# Fitting a nanobody to a helical face of a metal-binding protein

How does a binder cover oily side chains spread across helices while also satisfying the charged groups at their edge? That is the problem posed by this site on a metal-binding protein, where leucine, isoleucine, methionine and phenylalanine lie alongside glutamates. All structures here are computed, and every effect on binding is a prediction, not a measurement.

Target sequence: MHKEELIALHQFMFTIKENLESENPNLSFEHYNSLKINPNQVHKSKMEHKHAIFVLGEEIAEAMKDVEPSASKRIAARMSELARRTEKEIDEMPDEKY

Starting nanobody: QVQLVESGGGLVQAGGSLRLSCAASGRTDSIKVMGWFRQAPGKEREIVGAIIIWFGFAYYADSVRGRVTISRDYAQNTVYLQMNSLKPEDTAVYYCAAVVKLSGNNNLSPDSFQYWGQGTQVTVSS

In silico complex, binder last:
Amino acid sequence: MHKEELIALHQFMFTIKENLESENPNLSFEHYNSLKINPNQVHKSKMEHKHAIFVLGEEIAEAMKDVEPSASKRIAARMSELARRTEKEIDEMPDEKY
Amino acid sequence: QVQLVESGGGLVQAGGSLRLSCAASGRTDSIKVMGWFRQAPGKEREIVGAIIIWFGFAYYADSVRGRVTISRDYAQNTVYLQMNSLKPEDTAVYYCAAVVKLSGNNNLSPDSFQYWGQGTQVTVSS
């Protein structure tokens, strides 16, 4: 997936986050928010956006656990694993600052 | 090009269930998001829910959350909307829609979806 497509997917996921927060103000996206990244930061690297997408996907899935408990748990676990792999790939990339 | 065809609409009593199908054909491997929308007479088209194809999870609008489920039959390129505990307020034309090209205006509005089915009528009687 190209960087522009990843950023656009990140924007779409961010819209879902905003809708969920407006419906339930008690939701916190603590891990995603701690990354200090959003879809408008087009200068951030492709892998940083990809990592943020997986972290956001995990927390969106957790927010849906009362609606679809088993599916949400499975999806959250997959997103968590993909986030971990992407973070490892970022740490192993030689000096590619963006 | 993607073509979408809905089926499964009909008349159902309040409290009943109905399953809608959306069969996709054409370049279906290019689909990024599948959504279900509905439009009641005199109202704007509104999202019911959407599934992110890459991740397989779904978002549901607050008005239907807990009563609807989106699922996929991967082999048949078909997306389902299972609706339970139906209410007269759920009476509408239901549309299947797809996002193929993600752009900078990605949101849950109809404008973000590029391909649409013709719609299927769901009528919930009191």

Numbering runs sequentially along each chain, without an antibody scheme. The nanobody engages the site through its three CDR loops, chiefly CDR2 and CDR3, and through nearby framework residues. Each round makes replacements in the reference, the best design so far, and is judged against it.

## Round 1: A58F + S103M

The binder's Ala58, in CDR2, grazes target Met64 and Glu68, while its Ser103, in CDR3, grazes target Ala8 and Gln11. The variant ranks about level with the reference and is not kept. Phe58 reaches target Ile75, Met103 stays peripheral, and the binder's Trp54 loses its packing on target Leu6 and Leu9. Gains and losses may cancel.

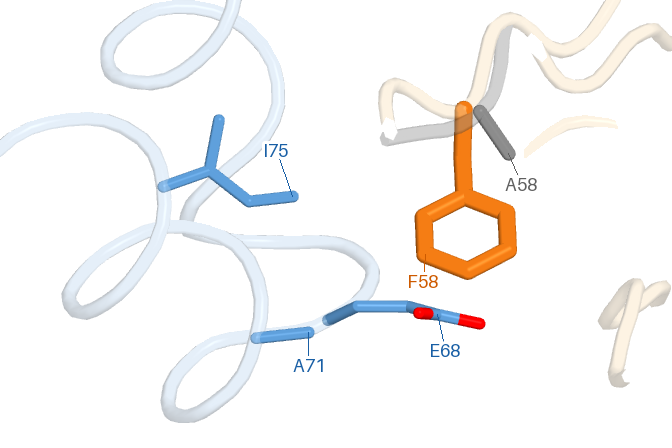
A58F with target Glu68, Ala71 and Ile75; in the close-ups, old side chains are gray, new ones orange and target residues blue. Each close-up shows one of several predicted models, with close polar atoms joined by dashes; the text follows the consensus of the predictions, so the two can differ.

## Round 2: S103T

Ser103, lightly touching target Ala8 and Gln11, is now replaced alone. The modelled interaction is essentially unchanged, so serine stays. Threonine makes the same glancing contacts, suggesting that its extra methyl group finds little to cover.

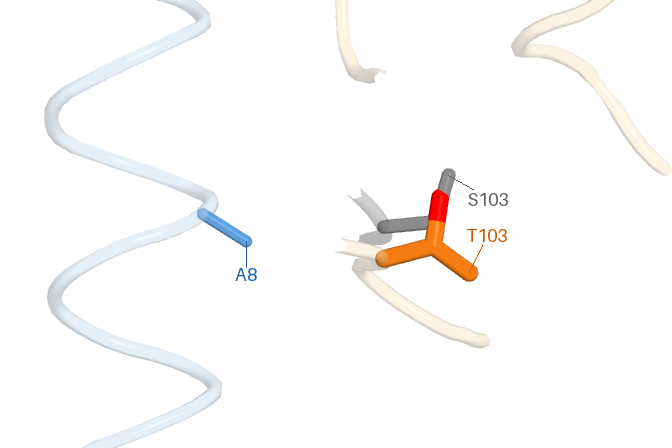
S103T beside target Ala8.

## Round 3: I52T

Ile52 of CDR2 rests against the ring of target Phe12. The variant is a poorer predicted binder and is dropped. Thr52 still meets the ring, but the binder's Asn106 no longer does. Threonine keeps isoleucine's branching while shrinking and adding a hydroxyl, probably a poor exchange in nonpolar surroundings.

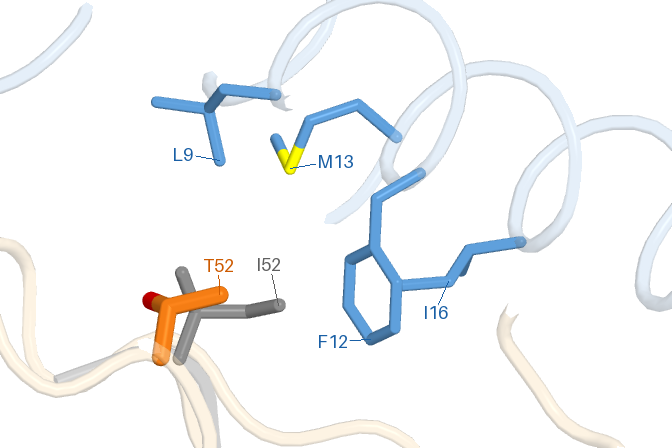
I52T with target Leu9, Phe12, Met13 and Ile16.

## Round 4: N106Y

Asn106 of CDR3 lies on target Phe12, hydrogen-bonds to the backbone of target Ala8, and uses its own backbone to bond to target Thr15. With tyrosine the design ranks lower and is set aside. The Phe12 and Thr15 contacts survive, but the Ala8 bond goes, and the binder's Asn107 stops packing on Thr15. The ring may be too bulky to compensate with a good fit.

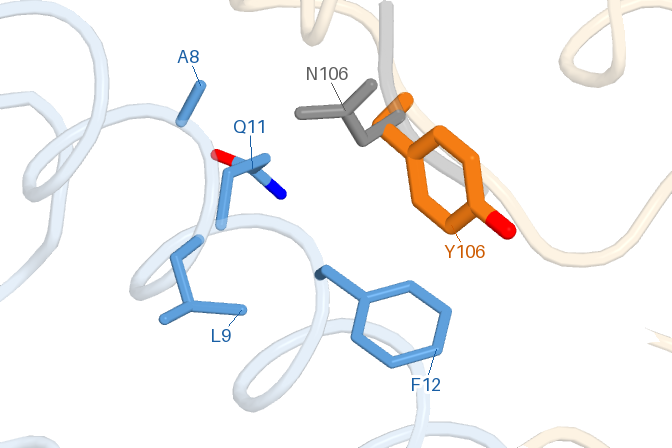
N106Y with target Ala8, Leu9, Gln11 and Phe12.

## Round 5: I52V + F57W

In CDR2, Ile52 contacts target Phe12, and Phe57 sits on target Ile60 and Ile75. Together the replacements are predicted to impair binding, and neither is retained. Val52 only brushes target Leu9, Phe12 and Met13, while Trp57 adds target Ile16 and Ala61 to its partners. Either looser packing at 52 or extra bulk at 57 could be responsible.

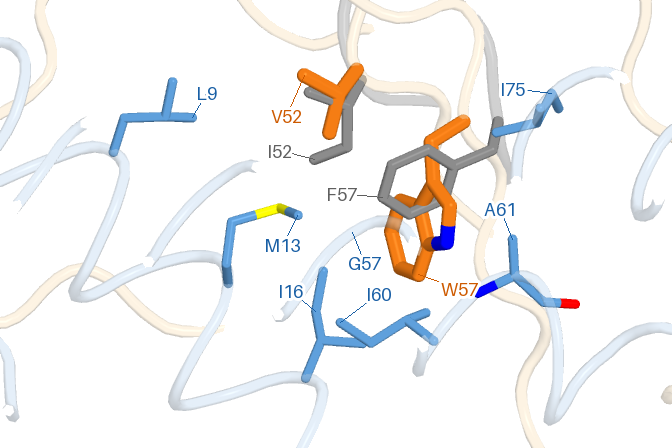
I52V + F57W with target Leu9, Met13, Ile16, Ile60, Ala61 and Ile75.

## Round 6: F57I

This time only Phe57, the binder ring on target Ile60 and Ile75, changes. The variant is expected to be a much stronger binder and becomes the reference. Ile57 keeps both partners and also reaches target Gly57 and Met79. Because glycine has no side chain, it can leave a hollow on a helix, and a compact, branched group probably settles there better than a flat ring.

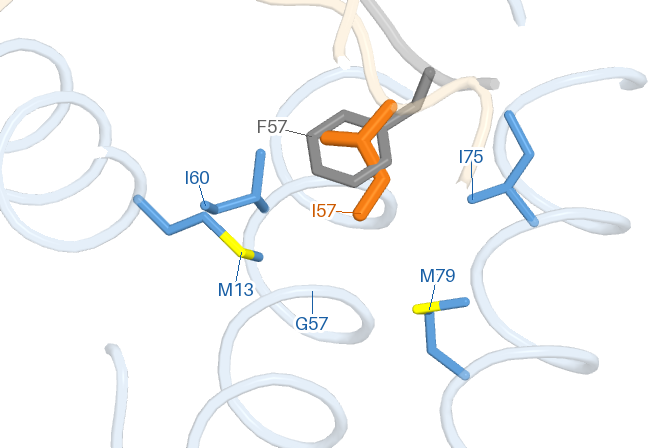
F57I with target Met13, Gly57, Ile60, Ile75 and Met79.

## Round 7: G104P

Gly104 of CDR3 makes a backbone hydrogen bond to target Gln11. Proline leaves the ranking much as it was, and the reference stands. Pro104 loses the bond and merely skims target Ala8 and Gln11. Either that bond is worth little or a stiffer loop offsets its loss.

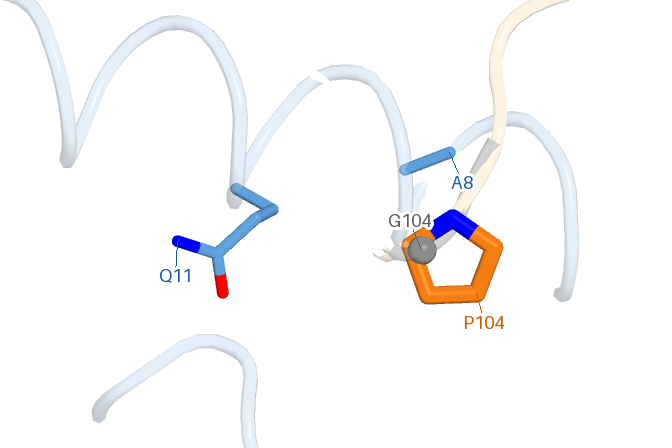
G104P beside target Ala8 and Gln11.

## Round 8: I57R + N107K

The binder's Ile57 nestles among target Gly57, Ile60, Ile75 and Met79, whereas its Asn107 hardly touches target Phe12 and Thr15. The pair ranks far lower and is discarded. No reliable bound arrangement emerges, so new contacts cannot be read. Burying arginine's charge in a nonpolar patch is a plausible cause, although the lysine may contribute.

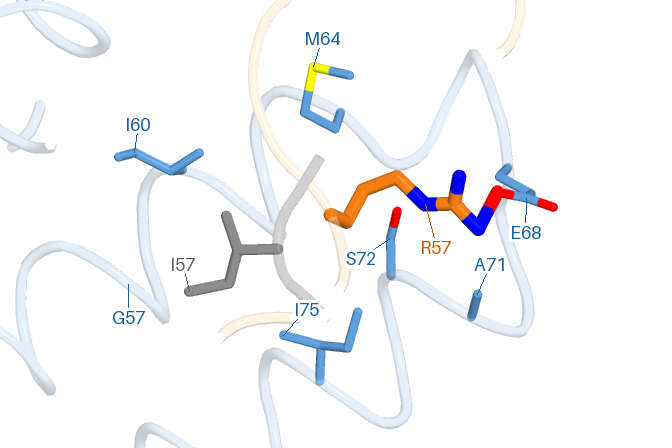
I57R with target Gly57, Ile60, Met64, Glu68 and Ile75.

## Round 9: I57W

Tryptophan alone now replaces Ile57 and its contacts with target Gly57, Ile60, Ile75 and Met79. The modelled interaction gets much weaker, so isoleucine remains. Trp57 touches target Ile60, Ala61 and Ile75 but misses Gly57 and Met79, just as phenylalanine does. Shape seems to matter here more than sheer hydrophobic area.

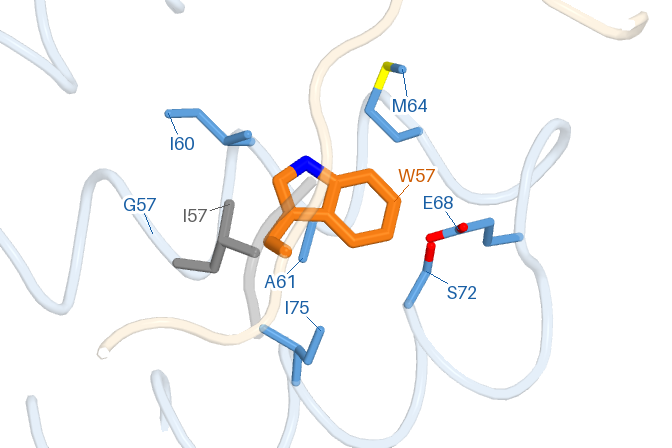
I57W with target Gly57, Ile60, Ala61 and Ile75.

## Round 10: G56P + Y59K

In CDR2, Gly56 is just within reach of target Ile75. Tyr59 covers target Ile16, Asn19 and Leu20 and hydrogen-bonds to target Glu23. The result is a far poorer predicted binder, with no trustworthy placement on the target, and is not kept. Proline could distort the loop, or lysine could fail to replace the ring's broad packing; this round cannot separate the two.

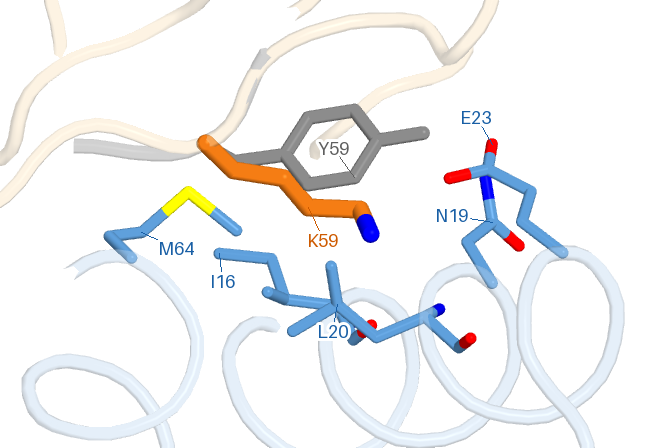
Y59K, with the variant laid onto the earlier design's pose, near target Ile16, Asn19, Leu20 and Glu23.

## Round 11: L108Q

Leu108 of CDR3 lies across target Phe12, Ile16 and Asn19. Glutamine is predicted to impair binding severely and is rejected. It retains only a faint touch on Asn19, and the binder's Tyr59 loses its contacts with target Leu20 and Glu23. Leucine may both cover the nonpolar surface and help position that tyrosine.

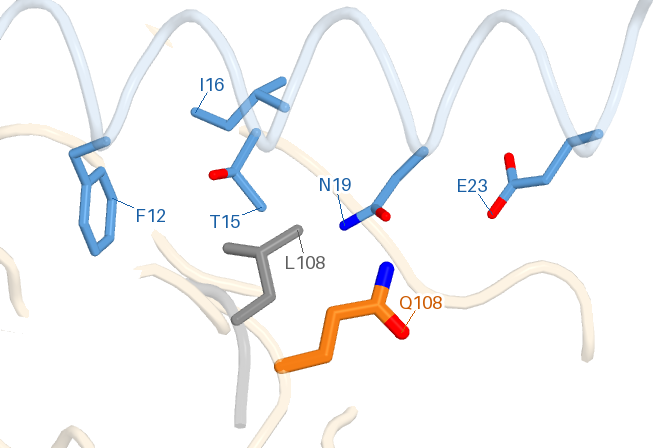
L108Q with target Phe12, Thr15, Ile16, Asn19 and Glu23.

## Round 12: V33I + A58T

Val33 of CDR1 leans on target Phe12, and the binder's Ala58 makes slight contact with target Met64 and Glu68. This design ranks higher, and both replacements carry forward. Ile33 stays on Phe12, Thr58 hydrogen-bonds to Glu68, and the binder's Ile52 gains target Leu9, though its Leu102 loses some packing. Fuller coverage of the ring, the new polar bond, or both could explain the gain.

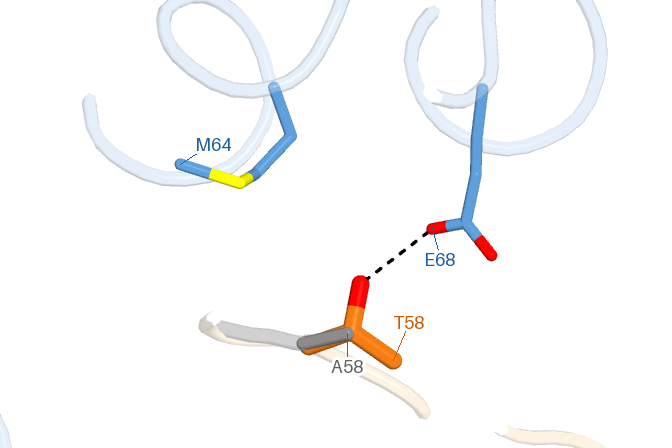
A58T beside target Met64 and Glu68.

## Round 13: I52Y

The binder's Ile52 now packs against target Leu9, Phe12 and Met13. With tyrosine, the design is expected to be a much weaker binder, and the reference holds. The complex cannot be modelled with confidence, perhaps because the ring overfills the space. Given the threonine result, this position appears selective for both size and nonpolar character.

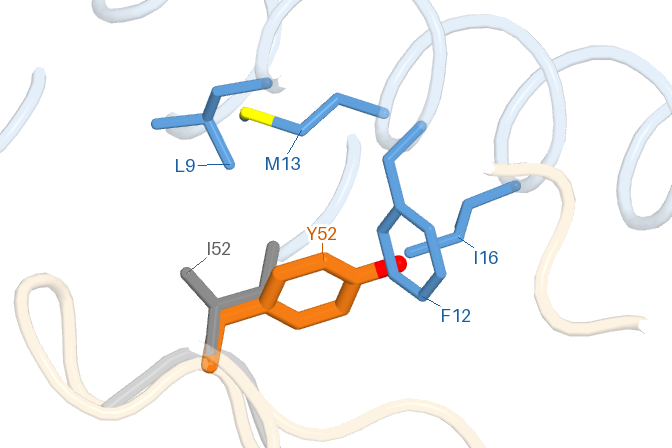
I52Y, with the variant laid onto the earlier design's pose, near target Leu9, Phe12, Met13 and Ile16.

## Round 14: N106V

The binder's Asn106 still contacts target Phe12 and hydrogen-bonds to target Ala8 and Thr15. Valine gives a better predicted binder, which becomes the reference. Val106 gives up both bonds, packs on Phe12 and forms a backbone-to-backbone hydrogen bond with it. The Ala8 bond is thus dispensable, and tyrosine's earlier trouble more likely reflects fit. A small branched group seems to let the loop sit snugly against the helix.

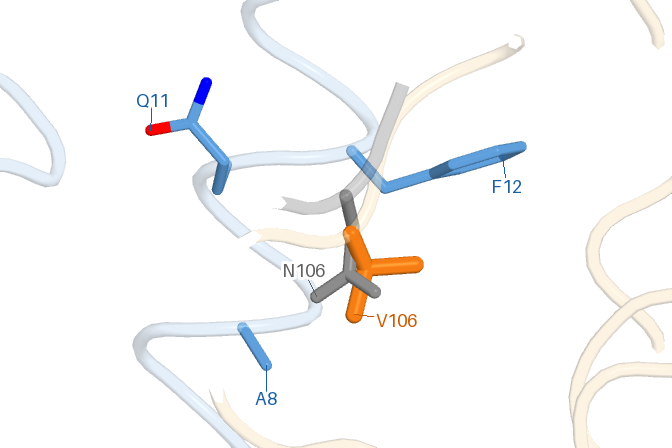
N106V with target Ala8, Gln11 and Phe12.

## Round 15: V99I

Val99 of CDR3 has no consistent contact with the target. Isoleucine makes no appreciable difference to predicted binding and is not adopted. It does reach target Phe12, but that ring is already well surrounded, so another neighbour may add little.

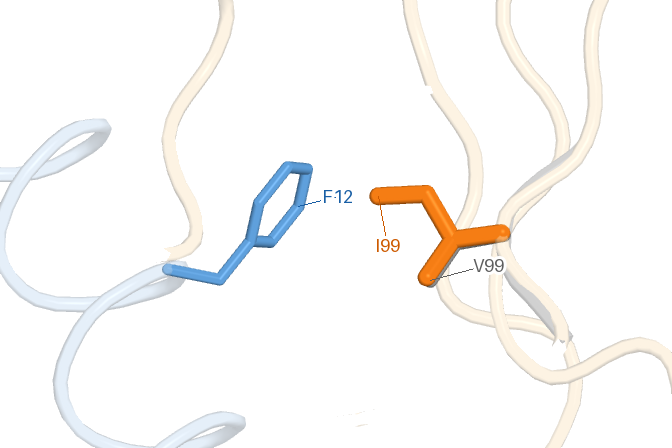
V99I beside target Phe12.

## Round 16: I33W

Ile33 of CDR1 is one of the side chains enclosing target Phe12. The tryptophan variant ranks far lower and is dropped. Trp33 touches both Phe12 and target Leu9, and other contacts appear, but the binder's Val106 loses its backbone bond to Phe12. The large indole probably pushes CDR3 out of its preferred position.

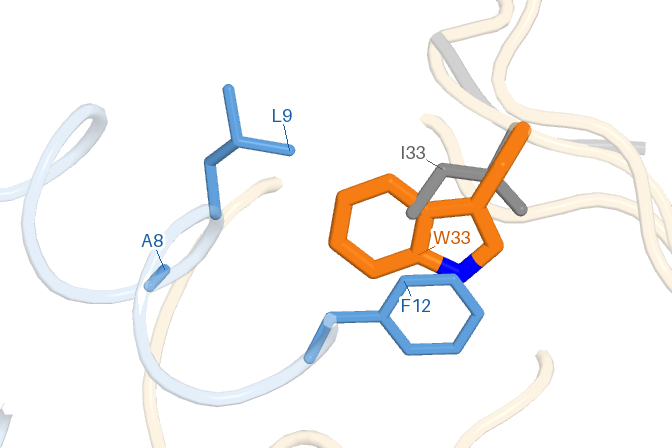
I33W with target Ala8, Leu9 and Phe12.

## Round 17: L108D

In the current reference, the binder's Leu108 spans target Phe12, Thr15 and Ile16. With aspartate the modelled interaction gets weaker, so leucine stays. Asp108 keeps Thr15 and hydrogen-bonds to target Asn19, but leaves Phe12 and Ile16, and the binder's Tyr59 again loses its bond to target Glu23. The new bond apparently cannot repay these losses.

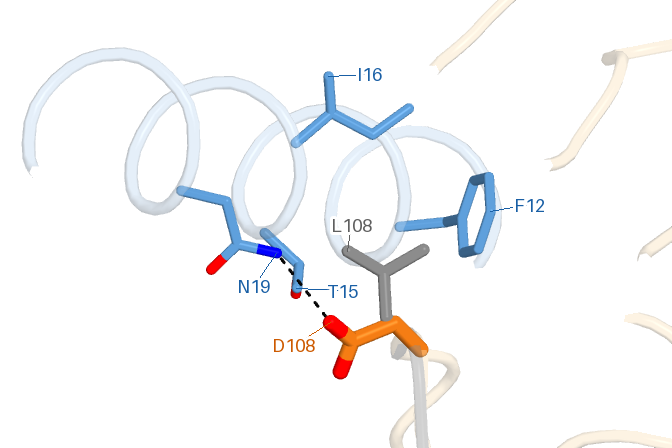
L108D with target Phe12, Thr15, Ile16 and Asn19.

## Round 18: L108V

Leu108, on target Phe12, Thr15 and Ile16, is next exchanged for valine. The variant is expected to be a weaker binder and is not retained. Val108 holds Phe12 and Thr15 but falls short of Ile16. All three substitutes tried here lose Ile16, which suggests that reach matters as well as hydrophobicity.

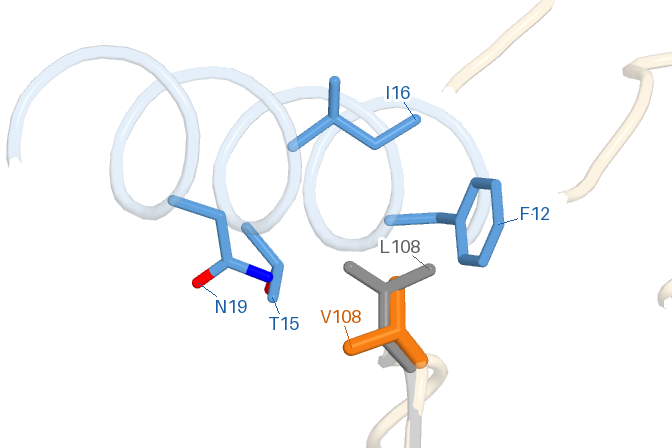
L108V with target Phe12, Thr15, Ile16 and Asn19.

## Round 19: V106G

The binder's Val106 holds target Phe12 through side-chain packing and a backbone hydrogen bond. Glycine is predicted to impair binding greatly, leaving the reference unchanged. Both interactions vanish, and the binder's Ile52 also slips off Phe12, although its Val99 and Phe113 move in. Valine probably supplies conformational restraint as well as contact surface.

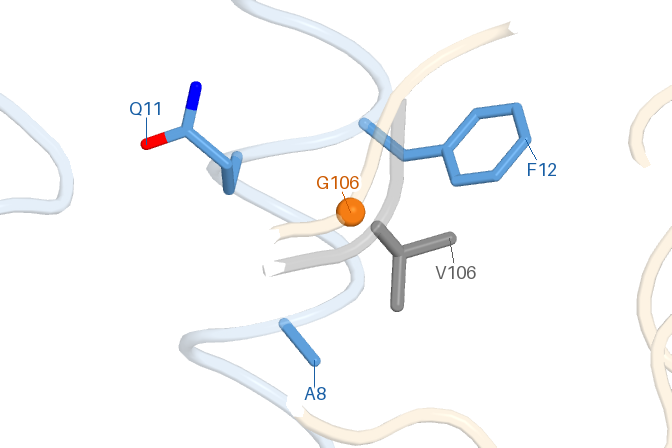
V106G with target Ala8, Gln11 and Phe12.

## What this target wants

The best design comes from round 14 and carries V33I + F57I + A58T + N106V. It is a far better predicted binder than the starting nanobody, with a confidently modelled interface.

Final nanobody: QVQLVESGGGLVQAGGSLRLSCAASGRTDSIKIMGWFRQAPGKEREIVGAIIIWFGITYYADSVRGRVTISRDYAQNTVYLQMNSLKPEDTAVYYCAAVVKLSGNVNLSPDSFQYWGQGTQVTVSS

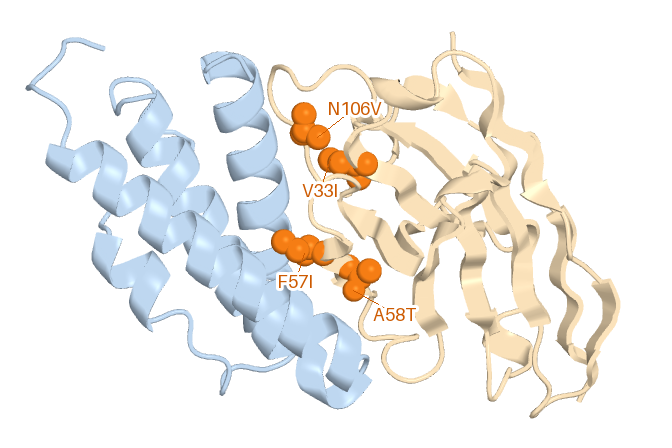
The whole final complex, with the target pale blue, the binder pale orange and side chains that differ from the start as orange spheres.

The predictions favor medium-sized aliphatic side chains around target Phe12: the binder's Ile33, Ile52, Val106 and Leu108, the last long enough to reach target Ile16. At binder position 57 they strongly favor isoleucine, which fits against target Gly57, Ile60 and Met79. The binder's Trp54 and Phe55 cover the patch around target Leu9, though neither is tested by replacement.

At the polar edge, the binder's Tyr59 hydrogen-bonds to target Asn19 and Glu23, its Arg65 forms a salt bridge with Glu23, and its Thr58 and Tyr60 bond to target Glu68. Their individual contributions are not isolated, and Thr58 is favored only jointly with Ile33. Binder positions 99, 103 and 104 appear indifferent to the changes tried.

The predictions argue against large rings at binder positions 33, 52, 57 and 106, polar groups at 52 and 108, and trimming side chains at 106 or 108 too far. Overall, they favor a close nonpolar fit over added bulk, with hydrogen-bonding partners for the glutamates at the rim.